# Nanobody mutations at the interface with a RelE/ParE family toxin

Target, a type II toxin-antitoxin system RelE/ParE family toxin from Flavobacteriaceae: MGFKVLMLREAVVELHVAECYFASKNLSREFLNDFARQLQFLKTTPYSFQVRYRGIRTLNFEQFNYSIHYKVDEEEVVIYRILNQRQNF

Starting nanobody, numbered sequentially along its chain: QVQLVESGGGLVQPGGSLRLSCVDSRSKISGYRMNWYRQAPGKERELVAALIMDIIEYYADSVKGRFTISRDNAKNTVYLQMRDLKPEDTAVYYCNLRWGPGGESGPWGQGTQVTVSS

Here is the predicted structure of the unmutated complex.
């Protein structure tokens, strides 16, 4: 059982911007590895994380202060945003 | 020295299909993101599709549902399967890698021409 994972353009840009930021600190590999670990949960158990707002679920990075904001629709996961957890403060 | 070579373009009628290929002639294609862009005469290059972490698919709204990106690691090849082609899809198609921030996929190739005309 696996879910197809799609990403909206806004999230594609946000992932790129975050990766650029961490590359300047020699941390892009670690950042992307963290993302990859979270992606495994999205592919296999995307319902395991609570709905936070407007039907959107969030999944935190393990070692970075970022979250993946996504929805599940049947057998697809759509990533809407990849945001710094403190961006709204 | 990554050098990507695009192929598979051609002349097709509206509604037709083509499969584009992107091959690294010197080494195994690697990187967290594989992209297809296109550029029509007089227009800016636009991102059409991307495969991120070999798992995540992105498509521009104008091609969603008609184009599919995929990768065959055994052949070191990334594909763009295009179906239900329209005159608006006429362009030179380019593949590239997008590495981490500030990294470049290397030089762009010559691209492969796709022409859709009745």
């Amino acid at each position: 059982m696996g879910f197809k994972v799609l990403m909206l353009r806004e999230a594609v840009v946000e992932l790129h911007v975050a990766e650029c930021y961490f590359a300047s600190k020699n941390l892009s590999r670690e950042f992307l590895n963290d993302f990859a670990r979270q992606l495994q949960f999205l592919k296999t158990t995307p319902y395991s994380f609570q709905v936070r707002y407007r039907g959107i679920r969030t999944l935190n990075f393990e070692q970075f202060n970022y979250s993946i904001h996504y929805k599940v629709d049947e057998e697809e996961v759509v990533i809407y945003r990849i945001l710094n957890q403190r961006q709204n403060f | 020295q990554v050098q990507l070579v695009e192929s598979g373009g051609g002349l097709v009628q509206p509604g037709g299909s083509l499969r584009l290929s992107c091959v690294d002639s010197r080494s195994k294609i690697s990187g967290y993101r594989m992209n297809w862009y296109r550029q029509a005469p007089g227009k800016e290059r636009e991102l059409v599709a991307a495969l991120i972490m070999d798992i995540i698919e992105y498509y521009a709204d104008s091609v969603k549902g008609r184009f599919t990106i995929s990768r065959d690691n055994a052949k070191n090849t990334v594909y763009l399967q295009m179906r239900d082609l329209k005159p608006e899809d006429t362009a030179v198609y380019y593949c590239n890698l997008r590495w981490g921030p500030g990294g470049e996929s290397g030089p762009w190739g010559q691209g492969t021409q796709v022409t859709v005309s009745s």

All structures and binding outcomes here were predicted by computation, and none was measured.

## The helical face around target V12, H16 and L32

The R33Y+Y58W variant of the binder was predicted to lose much of its affinity. In the starting design, binder Y58 hydrogen-bonded to target R9 and lay against R9 and V12, while binder R33 only grazed target V12 and H16. The mutant could not be placed reliably on the target. The bulky new rings may have crowded this helix, but neither mutation could be blamed alone. The starting design remained the parent sequence.

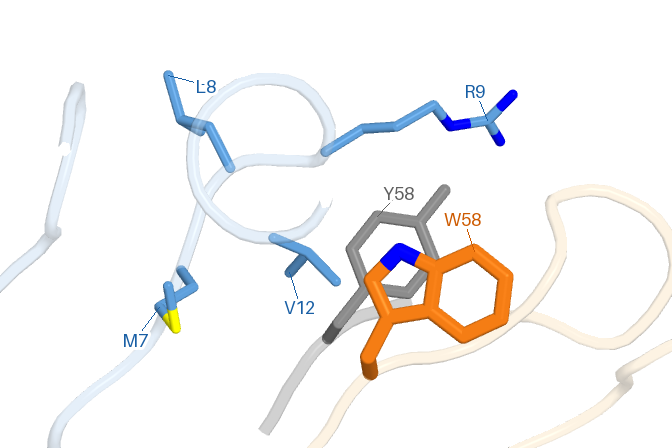
Y58W beside target M7, L8, R9 and V12, with the old side chain in gray, the new one in orange and the target residues in blue. Here and below, any dashes link polar atoms that lie close in one sampled model; the text counts only contacts that most of the models share.

Introduced into the binder, R33Q+M53L+G100F gave an improved predicted affinity. Binder Q33 formed a hydrogen bond to target H16, and binder Y32 also came to rest on that histidine. Binder L53 kept the methionine's contacts with target F35, A36 and L39 but no longer reached L32. Binder F100 exchanged the glycine's backbone hydrogen bond to target E19 for packing against target R29 and L32. The new polar bond and the aromatic cover could both have helped, though their shares were not separated. This mutant became the parent sequence.

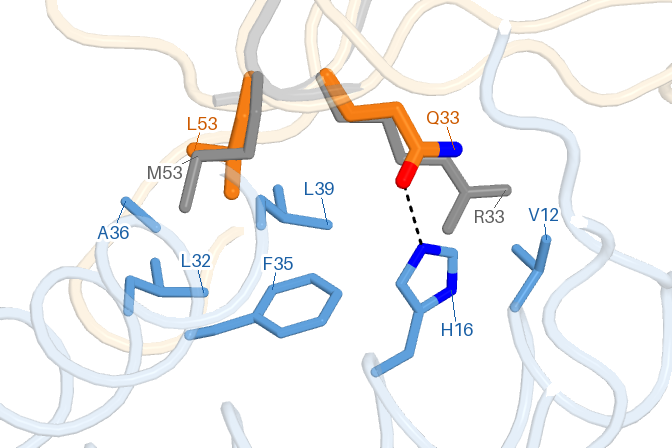
M53L and R33Q with target V12, H16, L32, F35, A36 and L39.

## CDR1 and CDR3 around target E19

Under Y32L+P101V+G103T, the computed affinity moved sharply downward. The ring of binder Y32 had spanned target H16, E19 and L32, whereas leucine held no lasting contact. Binder V101 settled against target E19, C20 and A23, where proline had only brushed the surface, and binder position 103 stayed unengaged. Loss of the tyrosine's broad packing seemed the likeliest cause. The mutations were dropped.

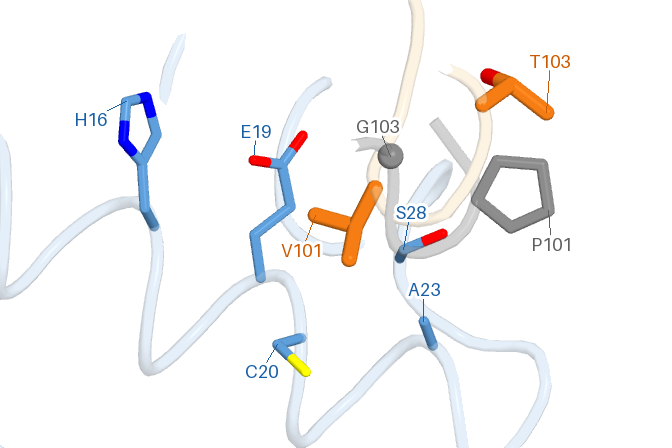
P101V and G103T near target H16, E19, C20, A23 and S28.

The Y32I+L53V+G103L variant lost a great deal of predicted affinity and was also set aside. No dependable model of the complex emerged. Binder Y32 had covered target H16, E19 and L32, and binder L53 had covered target F35, A36 and L39, so smaller, beta-branched side chains may have fallen short of both patches. Binder G103 had no stable contact to lose.

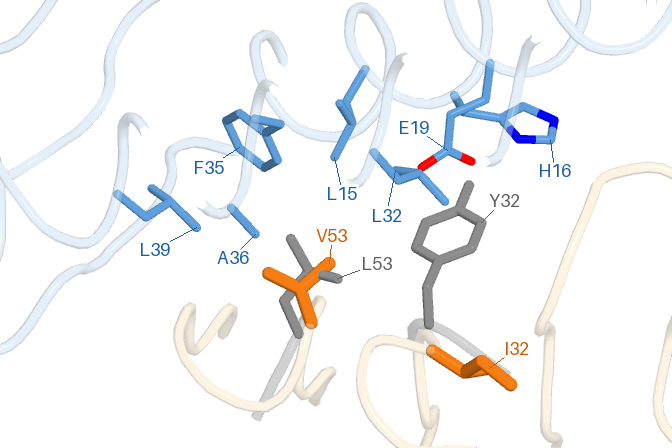
L53V and Y32I with target H16, E19, L32, F35, A36 and L39.

Introduced alone, P101G improved the modelled affinity. Binder P101 had made only glancing contact with target E19, A23 and S28, while glycine formed a backbone hydrogen bond to E19. Glycine has the amide hydrogen that proline lacks and far more backbone freedom, either of which could have let the loop meet the glutamate. P101G was carried into the parent sequence.

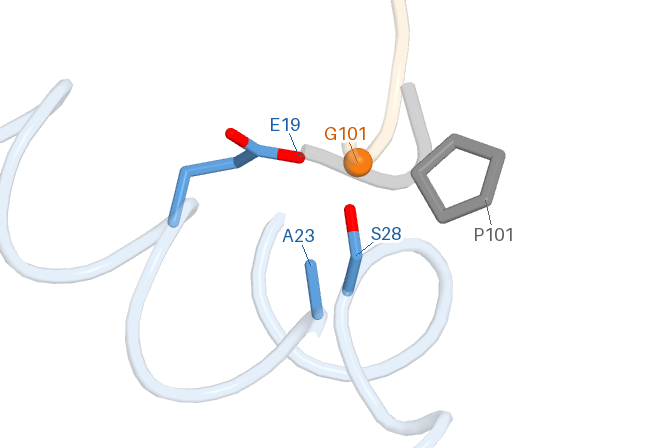
P101G beside target E19, A23 and S28.

## CDR2 along the target strand

Under Y58L+F100L, the predicted affinity moved downward. Binder Y58 had lain against target L8, R9 and V12 and hydrogen-bonded to R9, but leucine reached only V12. Nearby, binder E57 lost its backbone bond to target M7, and binder Y59 came away from target L6. Binder L100 still met target R29 and L32, which pointed to position 58 as the more probable cause. The parent sequence was kept.

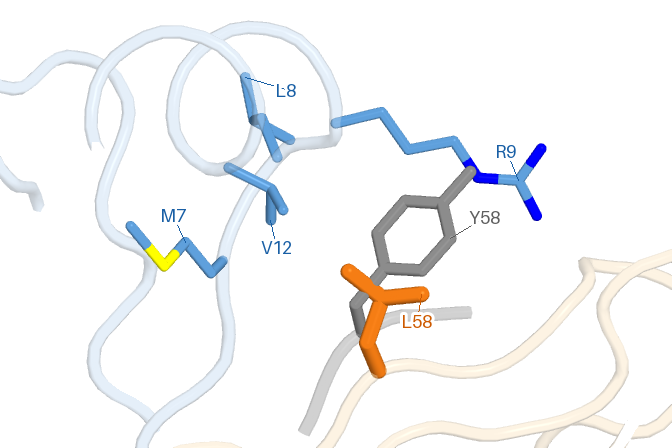
Y58L beside target M7, L8, R9 and V12.

The E57L+R98N+G102Y variant was predicted to lose affinity heavily and was discarded. In the parent sequence, binder E57 formed a salt bridge with target K4 and paired its backbone with target V5 and M7. Binder R98 both hydrogen-bonded to and leaned on target H16, and binder G102 skimmed target E19. The mutant had no trustworthy placement, so lost polar contacts and a tyrosine crowding the loop remained only possible explanations.

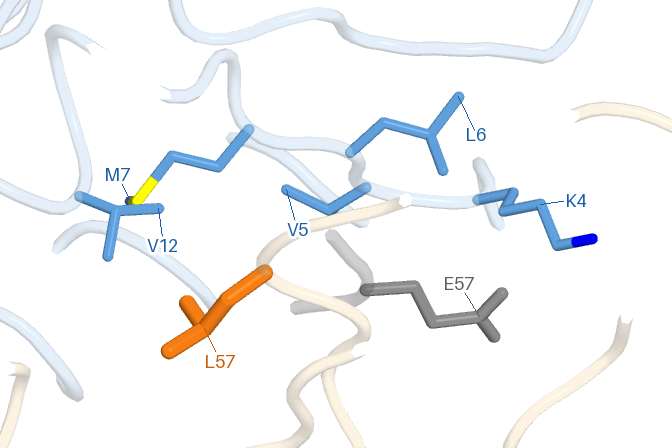
E57L, with the mutant laid onto the earlier design's pose, beside target K4, V5, L6, M7 and V12.

Introduced into the binder, E57P+G101Q+G103K severely compromised the expected affinity. Again the bound arrangement was uncertain. Proline cannot donate a backbone hydrogen bond, so it probably disrupted the pairing of binder position 57 with target V5 and M7, besides removing the charge facing target K4. Glutamine may also have disturbed the bond from binder G101 to target E19, while binder G103 had only grazed target C20. None of these mutations was kept.

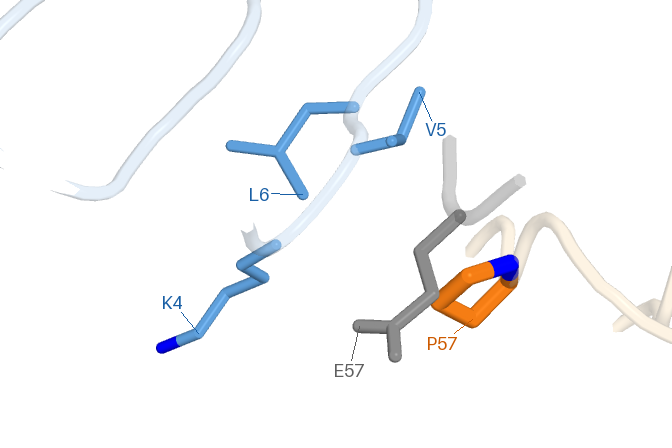
E57P against target K4, V5 and L6.

Under I56V+Y58E+G101S, the modelled affinity fell steeply. Binder V56 retained target V5, L6, M7 and L39 but lost F35. Binder E58 formed a salt bridge with target R9 while giving up target L8, and binder S101 lost the backbone bond to target E19. Contacts from binder I55 to target K43 and from binder F100 to target R29 also disappeared. The new charge pair apparently could not offset the combined losses, and the parent sequence stood.

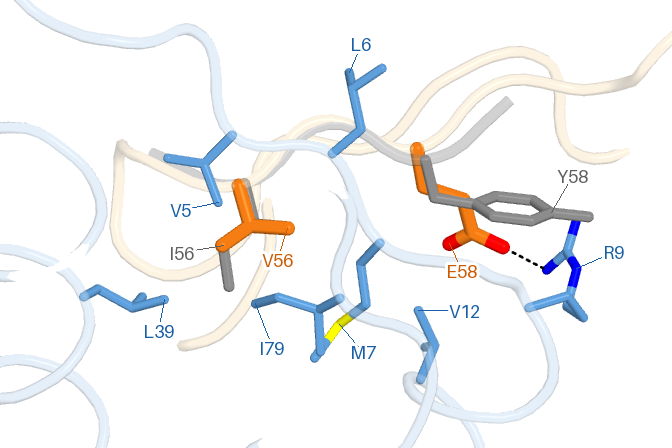
I56V and Y58E with target V5, L6, M7, R9, V12 and L39.

The L53W+I56V+E57Q variant roughly kept its predicted affinity. Binder Q57 lost the salt bridge to target K4 but preserved the backbone pairing with V5 and M7, suggesting that the charge was dispensable in this setting. Binder W53 covered target L32, A36 and L39 and hydrogen-bonded to the L32 backbone. Neither it nor binder V56 reached target F35, and V56 also left target L6. Elsewhere, binder Y32 traded its contact with target H16 for a hydrogen bond to E19, binder R98 formed a salt bridge with that glutamate, and binder G101 gained a backbone bond to target S28. Gains and losses may have cancelled, and the mutant was not adopted.

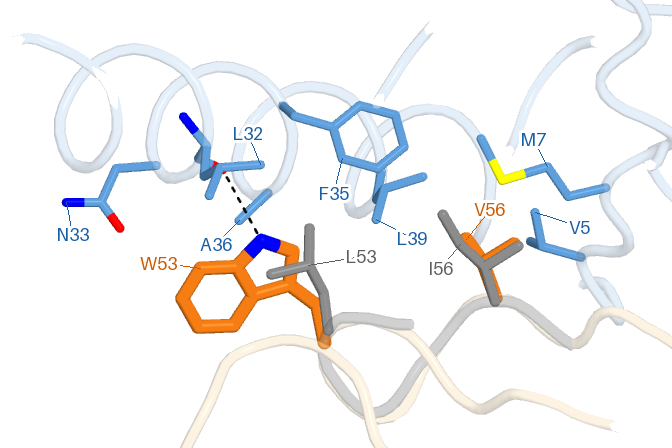
I56V and L53W with target V5, M7, L32, F35, A36 and L39.

## CDR1 against the target helices

Introduced together, Y32N+L53Y gave a greatly reduced computed affinity. Binder N32 made only slight contact with target L32, leaving H16 and E19, and binder Y53 met target F35 and L39 but not A36. Binder R98 no longer leaned on target H16, nor binder F100 on target R29. The small polar asparagine was probably a poor substitute for a ring, although L53Y may have contributed. The parent sequence was unchanged.

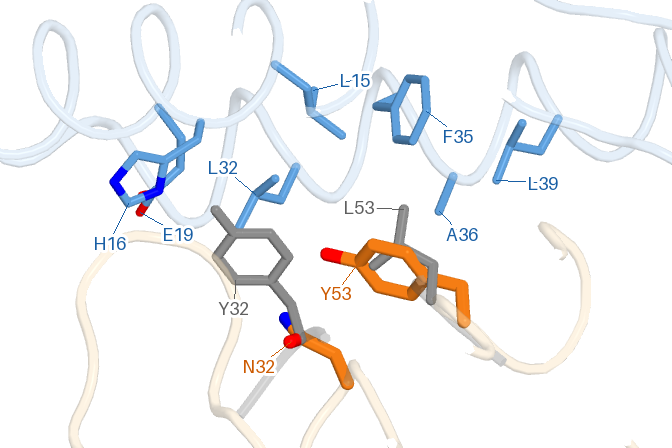
L53Y and Y32N with target H16, E19, L32, F35, A36 and L39.

Under Y32Q alone, the predicted affinity moved downward. Glutamine held none of the tyrosine's contacts with target H16, E19 and L32. Binder F100 shifted from target R29 to E19, and binder E57 added packing against target K4. This mutant isolated binder position 32 and suggested that a flat ring bridged the two helices better than a flexible amide. The tyrosine was retained.

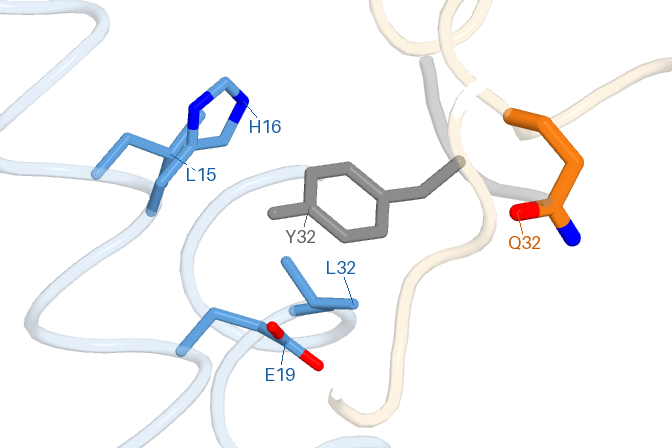
Y32Q beside target L15, H16, E19 and L32.

The Y32S+L53K+Y59T variant lost much of its expected affinity and was not carried forward. It gave no convincing bound model, so the reasons could only be inferred. Serine removed the ring at binder position 32, lysine put a charge where binder L53 had faced the nonpolar target F35, A36 and L39, and threonine shortened the side chain that had rested on target L6.

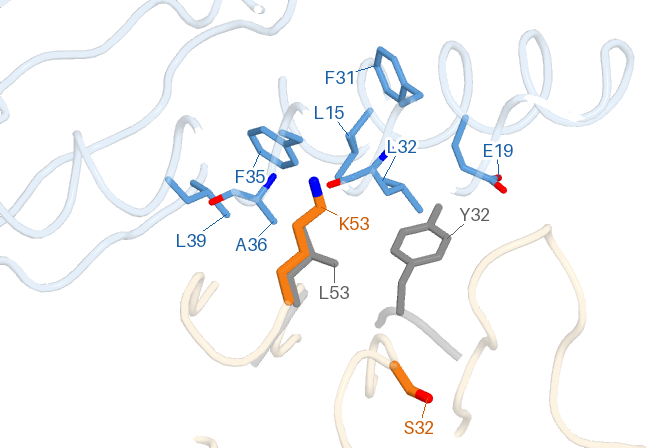
L53K and Y32S, with the mutant laid onto the earlier design's pose, near target L15, E19, L32, F35, A36 and L39.

Introduced by itself, Q33D badly compromised the predicted affinity. Binder Q33 had hydrogen-bonded to target H16, whereas aspartate lost that bond and placed a negative charge close to target E19. Binder Y32 also came off target H16 and E19, and binder F100 off target R29. Repulsion between the carboxylates plausibly loosened the whole patch, and glutamine stayed in the parent sequence.

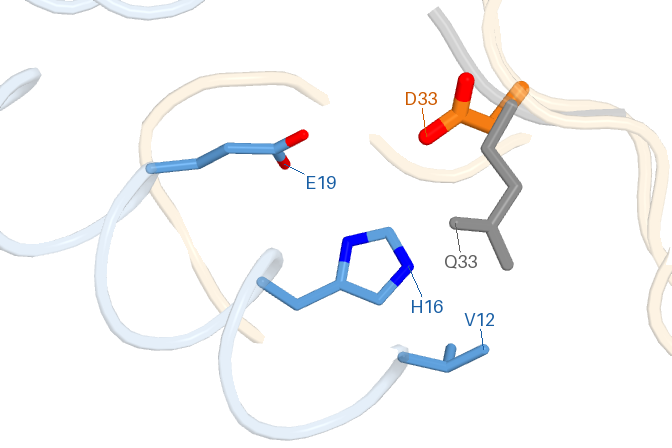
Q33D beside target V12, H16 and E19.

## The patch at target M7 and L39, and the interface rim

Under M34K+I56A, the computed affinity moved upward. Binder I56 had touched target V5, L6, M7, F35 and L39, while alanine kept only M7 and L39, and binder I55 lost target K43. Neither methionine nor lysine at binder position 34 made lasting contact with the target. The contacts did not explain the gain, and neither mutation was tested alone. Both entered the parent sequence.

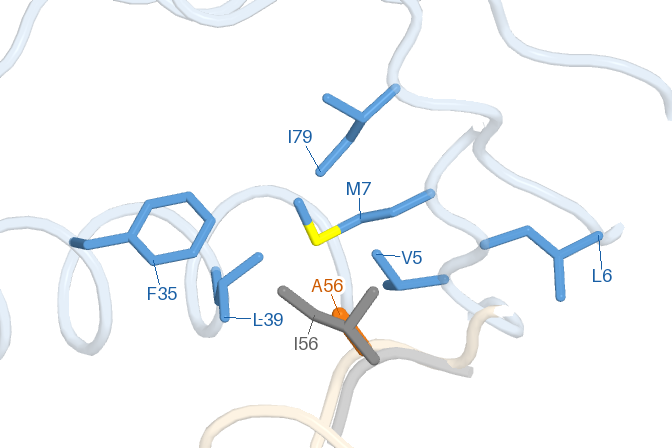
I56A with target V5, L6, M7, F35, L39 and I79.

The S30G+W99F+S105A variant was predicted to keep about the same affinity. Binder positions 30 and 105 had no stable target contact before or after, and binder F99 skimmed target E19 just as tryptophan had. These positions were probably too peripheral for the changes to matter, and the parent sequence was retained.

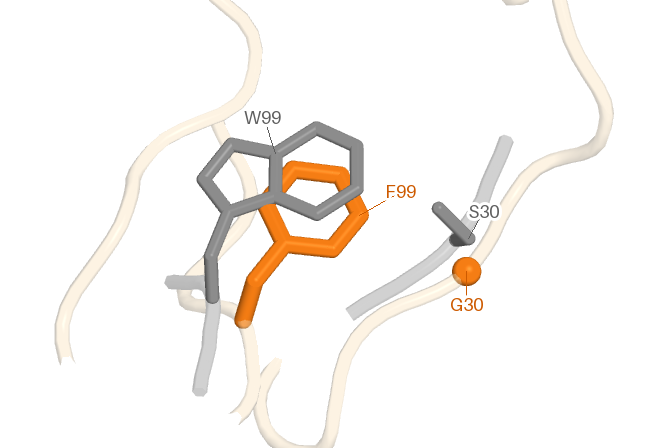
W99F and S30G, with no target residue close enough to be drawn.

## The whole interface

The best design carried R33Q+M34K+M53L+I56A+G100F+P101G, and its predicted affinity was far better than that of the starting nanobody. Its interface was modelled with confidence.

Final sequence: QVQLVESGGGLVQPGGSLRLSCVDSRSKISGYQKNWYRQAPGKERELVAALILDIAEYYADSVKGRFTISRDNAKNTVYLQMRDLKPEDTAVYYCNLRWFGGGESGPWGQGTQVTVSS

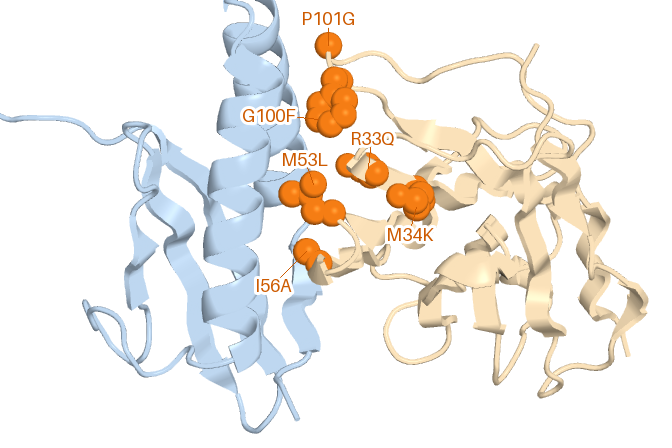
The whole final complex, with the target in pale blue, the binder in pale orange and the side chains that differ from the start as orange spheres.

Around target H16 and E19, the predictions favored an aromatic tyrosine at binder position 32, a neutral hydrogen-bonding glutamine at 33, and a glycine at 101 whose backbone could reach the glutamate. Single mutations supported each of these choices. The best design also used binder R98 against target H16 and binder F100 over target R29 and L32, though neither was tested alone.

Along the target strand, the predictions favored a residue at binder position 57 that preserved backbone pairing with target V5 and M7, either glutamate or, in one combination, glutamine. Next to it, binder Y58 covered target L8, R9 and V12, and binder Y59 met target L6. The nonpolar patch of target F35, A36 and L39 suited a hydrophobic residue such as leucine at binder position 53, while alanine sufficed at 56 alongside M34K.

The predictions argued most directly against giving up the ring at binder position 32 or placing an acid at 33. On the weaker evidence of combined mutations, they also disfavored proline or leucine at binder position 57, valine, tyrosine or lysine at 53, and tryptophan, leucine or glutamate at 58.